The target is the inhibitor of trypsin and Hageman factor, a small plant protease inhibitor. The site is a mostly helical patch with a nonpolar middle and charged edges, and the binder is a 119-residue nanobody.

Target sequence: MTTCPDGKSSWPELVGVHGEAAAAIIERENLNVKAGVVKEGTLVTTDFRCDRVRVWVDSYGIVSMAPKIG

Starting nanobody: EVQLLESGGGLVQPGGSLRLSCAASGRLSNLVALAWFRQAPGKERELVSEIILGTRLNYADSVKGRFTISRDNSKNTLYLQMNSLKPEDTAVYYCNALILLSSSVPDYWGQGTLVTVSS

Structure prediction before any mutation:
């Protein structure tokens, strides 16, 4: 809930994909975001950004939950 | 290395149809996505459609219901069937392949094929 621009904001279809591939797919589908791979358990800021997608990955580097803008 | 060669572009009247083809050759192991992009005069290149991991199809909202992406698994050929064409579909259409290597995800582009929709 936010004032972010319209457009794709969530990528549930990428769960199970290699994190680097998922990040590349996200950035080609929404040119206004930067996607970065983050390992599960990493402490991150609690702010919200319309131009950021965190791609959470397990210990094998595989996307573990649906990437979304935030 | 991966090489992509598009064909099928041309001049067509509004409401008409064209089928674009993209022949892919070279080393295609670990293919992440095959896609069509387009770039109209004065605009940035935009994603038109893609096949992700061989099975998931995605379409830009502006082409849903009119364009269909597909591929021929036996010939490594990607297709874009374009129906109900409008002048705003005029653009150079590019084939793209996204490949997963050990620590990088390079993409490869074809040379483009021009589609002009005009009466």
């Amino acid at each position: 809930m936010t004032t972010c621009p319209d457009g794709k904001s969530s990528w549930p279809e990428l769960v199970g994909v290699h994190g680097e591939a998922a990040a590349a797919i996200i950035e080609r589908e929404n040119l206004n975001v930067k996607a970065g791979v983050v390992k599960e358990g990493t402490l991150v800021t609690t702010d919200f950004r319309c131009d950021r997608v965190r791609v959470w990955v397990d210990s094998y580097g595989i996307v573990s939950m649906a990437p979304k803008i935030g | 290395e991966v090489q992509l060669l598009e064909s099928g572009g041309g001049l067509v009247q509004p409401g008409g149809s064209l089928r674009l083809s993209c022949a892919a050759s070279g080393r295609l192991s670990n293919l992440v996505a095959l896609a069509w992009f387009r770039q109209a005069p004065g605009k940035e290149r935009e994603l038109v459609s893609e096949i992700i991991l061989g099975t998931r199809l995605n379409y830009a909202d502006s082409v849903k219901g009119r364009f269909t992406i597909s591929r021929d698994n036996s010939k490594n050929t990607l297709y874009l069937q374009m129906n109900s064409l409008k002048p705003e579909d005029t653009a150079v259409y590019y084939c793209n392949a996204l490949i997963l290597l050990s620590s990088s995800v390079p993409d490869y582009w074809g040379q483009g094929t021009l589609v002009t929709v005009s009466s």

Numbering runs sequentially along each chain, with no antibody scheme. All structures and binding effects here are computed rather than measured, so they may be mistaken. Each mutant is made from the working design, the best nanobody so far.

The first mutant is V32F+E50H+I52V. In CDR1, V32 rests against target A21 and I25. In CDR2, I52 also meets target I25, while E50 forms a salt bridge with target R28 and lies against the like-charged E29. From what the model says, the trio likely diminishes binding. No reliable bound structure emerges, and the blame can't be divided among the three.

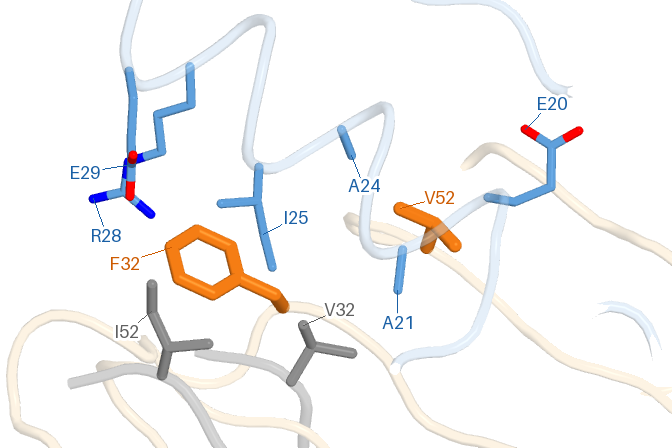
V32F and I52V near target A21, I25, R28 and E29, with old side chains in gray, new ones in orange and target residues in blue. Dashes in these pictures mark polar contacts in a single prediction; only those that persist from model to model count as bonds in the text.

L98T changes a CDR3 leucine that leans on target A24 and R28. All told, this variant is predicted to bind more weakly. Its placement is uncertain, but threonine is shorter and more polar, and probably covers that stretch of helix less well.

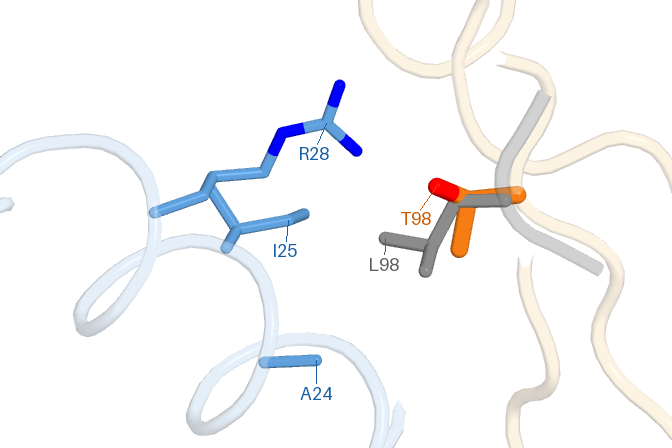
L98T overlaid on the earlier pose, with target A24, I25 and R28.

N58Y replaces a CDR2 asparagine that hydrogen-bonds to target E29. There is reason to expect that binding gets neither stronger nor weaker, so the starting nanobody stays. Tyrosine only grazes E29, which suggests the hydrogen bond is dispensable.

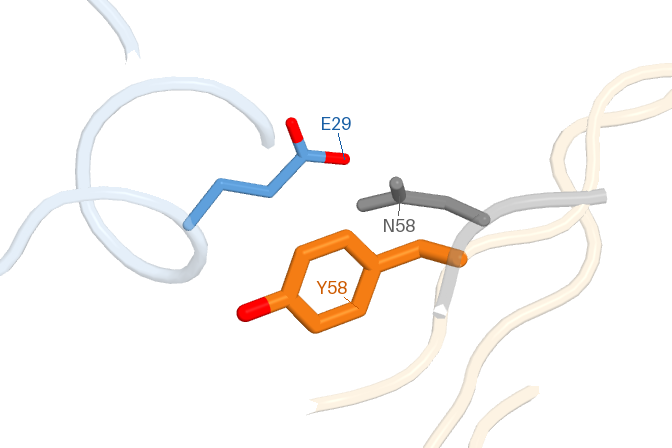
N58Y beside target E29.

I52P swaps out the isoleucine lying against target I25. The model says this likely diminishes binding, and it offers no dependable pose. Proline restricts the backbone and lacks an amide hydrogen, so it may distort CDR2 as well as give up nonpolar contact.

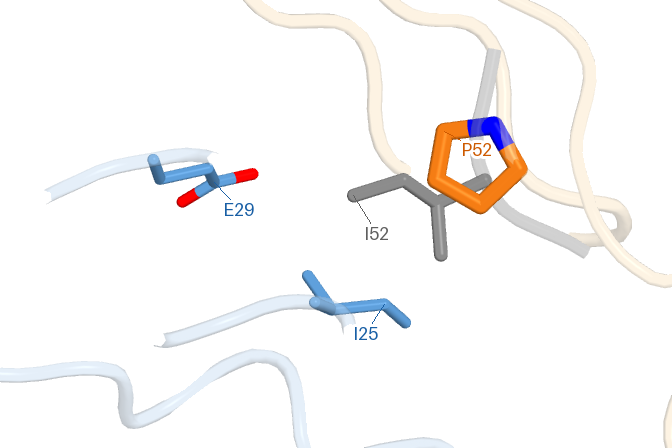
I52P overlaid on the earlier pose, with target I25 and E29.

E50H now comes alone, replacing the glutamate that pairs with target R28 and sits next to E29. Overall, the variant is predicted to bind no differently, and E50 stays. Histidine lies against target E29 and hydrogen-bonds to it, so the new bond and relief from repulsion may offset the lost salt bridge. This mutation by itself doesn't account for the first mutant's decline.

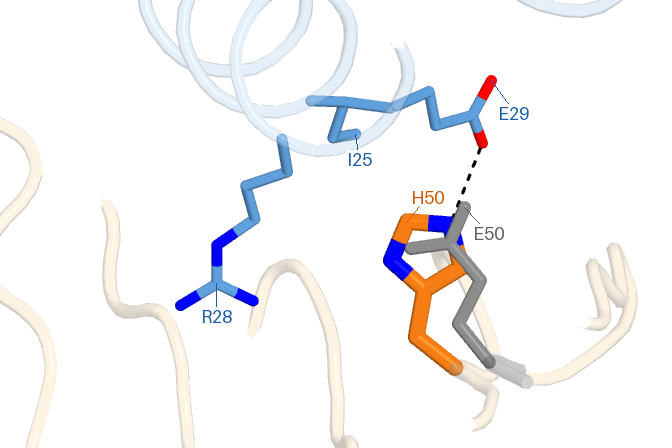
E50H with target I25, R28 and E29.

R56H alters a CDR2 arginine that forms a salt bridge with target E13 but also approaches the positive target K8. There is reason to expect stronger binding, and this becomes the working design. Histidine keeps contact with E13 without the salt bridge, while binder V32 and V105 lose touch with target I25 and A24, respectively. A shorter, mostly neutral side chain plausibly suits a spot where opposite target charges sit close together.

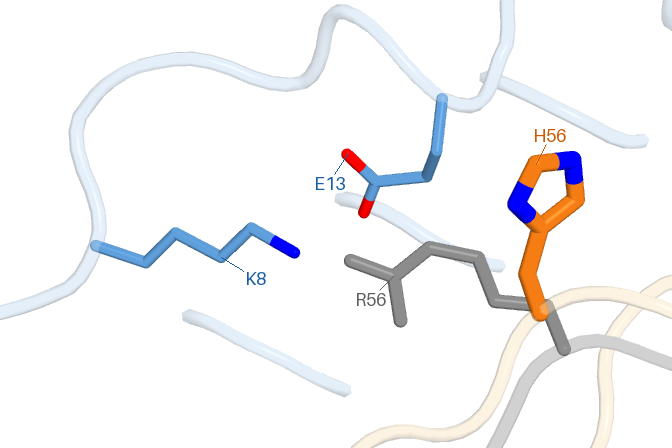
R56H with target K8 and E13.

L98K changes a leucine that by now only brushes target A24, I25 and R28. According to the model, it likely diminishes binding sharply. No convincing complex results, and a likely cost is burying a charge beside the target's nonpolar I25 and positive R28. Together with L98T, this suggests that even a lightly engaged position can need a hydrophobic residue.

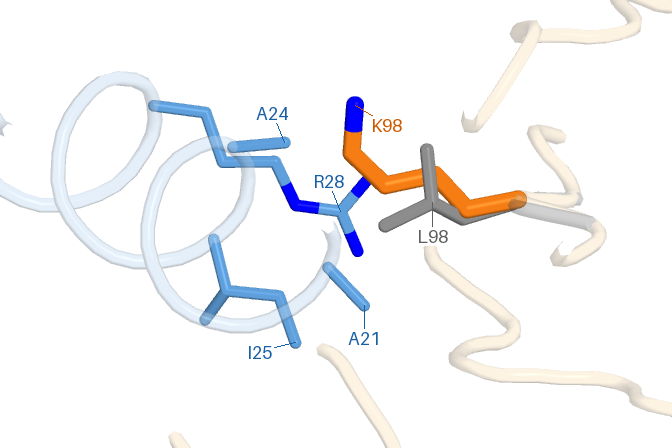
L98K overlaid on the earlier pose, with target A21, A24, I25 and R28.

N58F+S103G+P106Y replaces the asparagine bonded to target E29 and two CDR3 residues with no lasting target contact. Taken together, the variant is predicted to bind more strongly, and all three carry forward. F58 lies against target K8 and E29, G103 skims target H18 and E20, and Y106 makes no consistent contact. Target R28 also gains a contact from binder L47 and a salt bridge from binder D107. The gain could come from the ring covering the K8 and E29 side chains, from a shift in CDR3, or both.

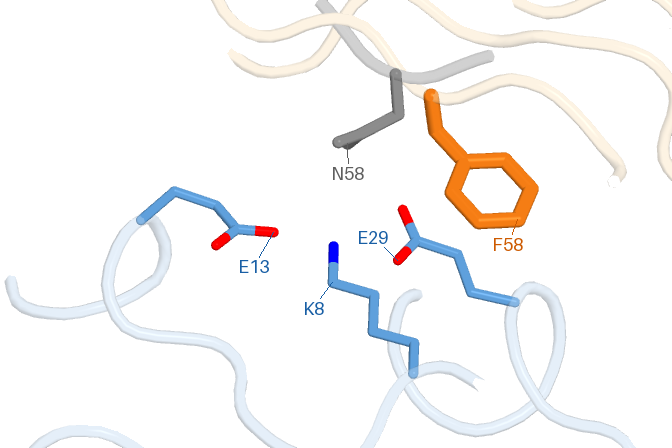
N58F with target K8, E13 and E29.

G103S reverts the glycine skimming target H18 and E20. Binding is expected to be neither stronger nor weaker, so G103 stays. Serine makes the same faint contacts, which points to position 58, position 106 or both as the source of the preceding gain.

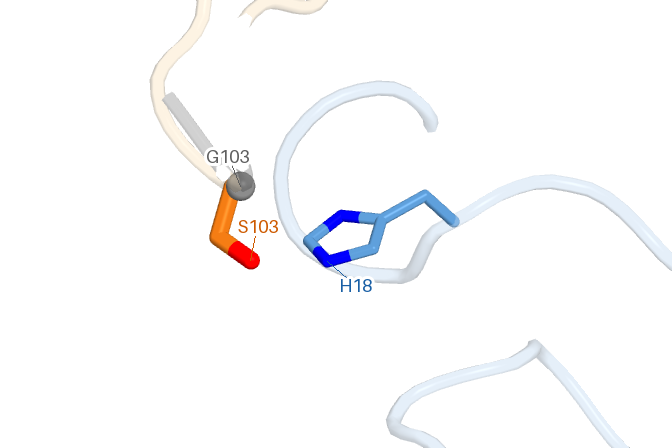
G103S beside target H18.

L53R changes a CDR2 leucine resting on target V17. From what the model says, it likely has no effect on binding, and leucine is retained. Arginine still meets V17, presumably through its hydrocarbon stem, with the charge left in solvent.

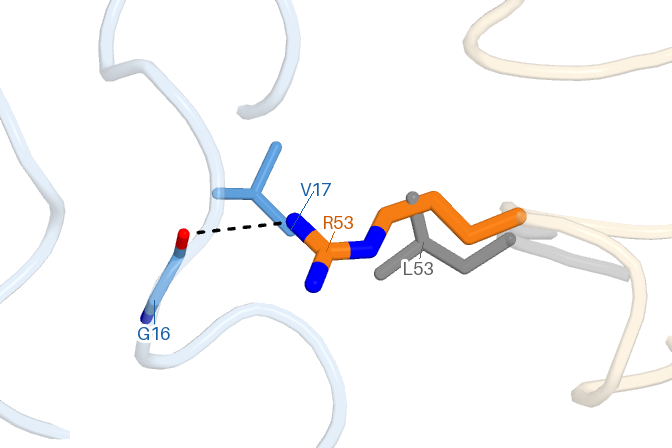
L53R with target G16 and V17.

F58Y adds a hydroxyl to the ring touching target K8 and E29. On balance, predicted binding is about the same, so F58 stays. Tyrosine keeps only the E29 contact. Since it also matched asparagine in the earlier background, an aromatic ring here is not clearly an advantage by itself.

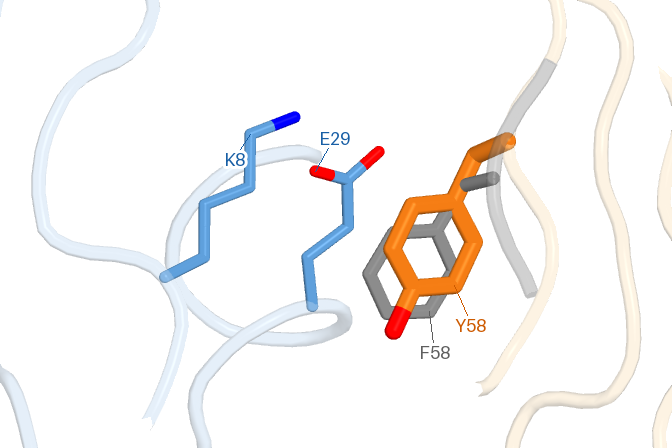
F58Y with target K8 and E29.

E50M+H56N+L100S replaces the glutamate paired with target R28, the histidine on target E13 and a CDR3 leucine on target H18. There is reason to expect much weaker binding. The model can't place this nanobody with confidence. Disturbing three parts of the interface at once may be too much, but no single mutation can be blamed.

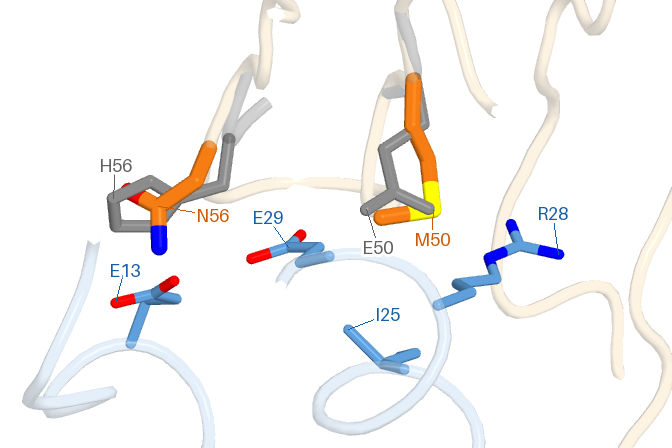
E50M and H56N overlaid on the earlier pose, with target E13, I25, R28 and E29.

L100D changes just the leucine against target H18. The model says it likely enhances binding, and it joins the working design. Aspartate stays against H18, hydrogen-bonds to it and also touches target A21, which binder V32 no longer does. A carboxylate can accept a hydrogen bond from the histidine ring, probably making it a more specific partner than leucine.

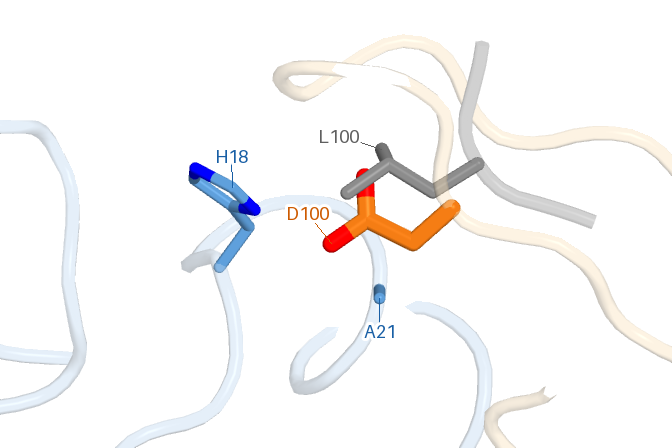
L100D with target H18 and A21.

In L53N+L98I+S102R, the outgoing leucines contact target V17 and I25, respectively, and the CDR3 serine grazes target H18. All told, the variant is predicted to bind far more weakly. N53 hardly reaches V17, I98 meets target I25 and R28, and R102 finds no steady partner. Binder E50 now sits by target K8 and E13, both it and F58 lose their packing against target E29, and binder L47 leaves R28. That looks like a shift of the whole interface, though the responsible mutation is unclear.

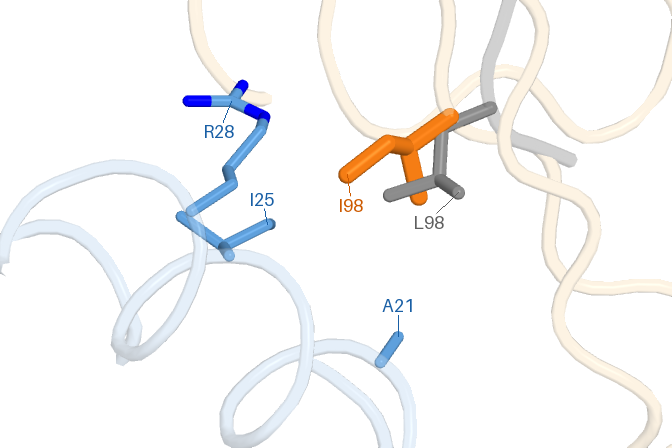
L98I with target A21, I25 and R28.

N96K replaces a CDR3 asparagine that hydrogen-bonds to target R28. Binding is expected to be much weaker. There is no trustworthy pose to inspect, but trading a hydrogen-bond acceptor for a longer, positive side chain next to arginine probably brings repulsion and crowding.

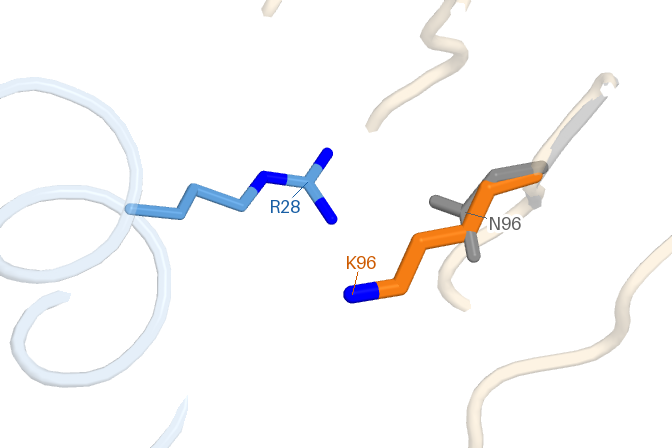
N96K overlaid on the earlier pose, with target R28.

D107Q changes the CDR3 aspartate that forms a salt bridge with target R28. From what the model says, it likely enhances binding, and it is kept. Glutamine hydrogen-bonds to R28 instead, and binder L98 loses its contact with target I25. The contacts don't readily explain the gain, though with binder E50 already paired to R28, a longer neutral partner may fit more comfortably.

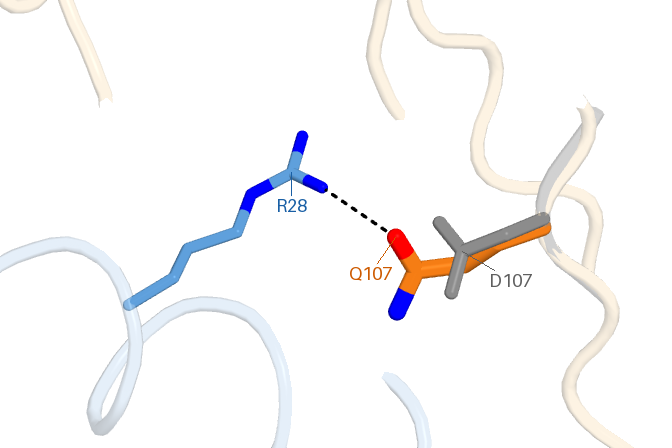
D107Q beside target R28.

The best design overall carries R56H+N58F+L100D+S103G+P106Y+D107Q. It is predicted to bind far better than the starting nanobody, with moderate confidence in the modelled interface.

Final sequence: EVQLLESGGGLVQPGGSLRLSCAASGRLSNLVALAWFRQAPGKERELVSEIILGTHLFYADSVKGRFTISRDNSKNTLYLQMNSLKPEDTAVYYCNALIDLSGSVYQYWGQGTLVTVSS

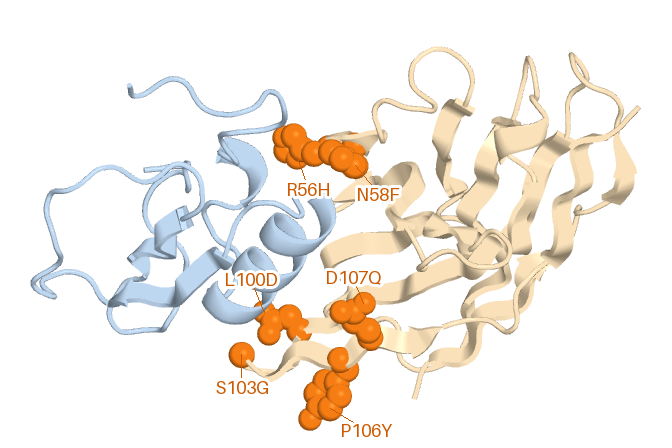
The whole final complex, with the target in pale blue, the binder in pale orange and side chains that differ from the start as orange spheres.

The predictions favor a binder that surrounds target R28, with a salt bridge from E50, neutral hydrogen-bond partners at 96 and 107, and hydrophobic support from framework F37 and L47. Along the helix, they favor nonpolar I52 on target I25 and V105 by target E20 and A21, plus an aspartate at 100 to bond with target H18. At the charged edge, histidine at 56 does better than arginine against target E13, and phenylalanine or tyrosine at 58 fits beside target E29. Histidine at 50, arginine at 53 and serine at 103 are each tolerated where tried.

They argue against lysine at binder positions 96 and 98, threonine at 98 and proline at 52, so leucine is the safest choice at 98 despite its light contact. Salt bridges don't deserve automatic protection on this target, since predicted binding improves at both 56 and 107 when one gives way to a neutral contact.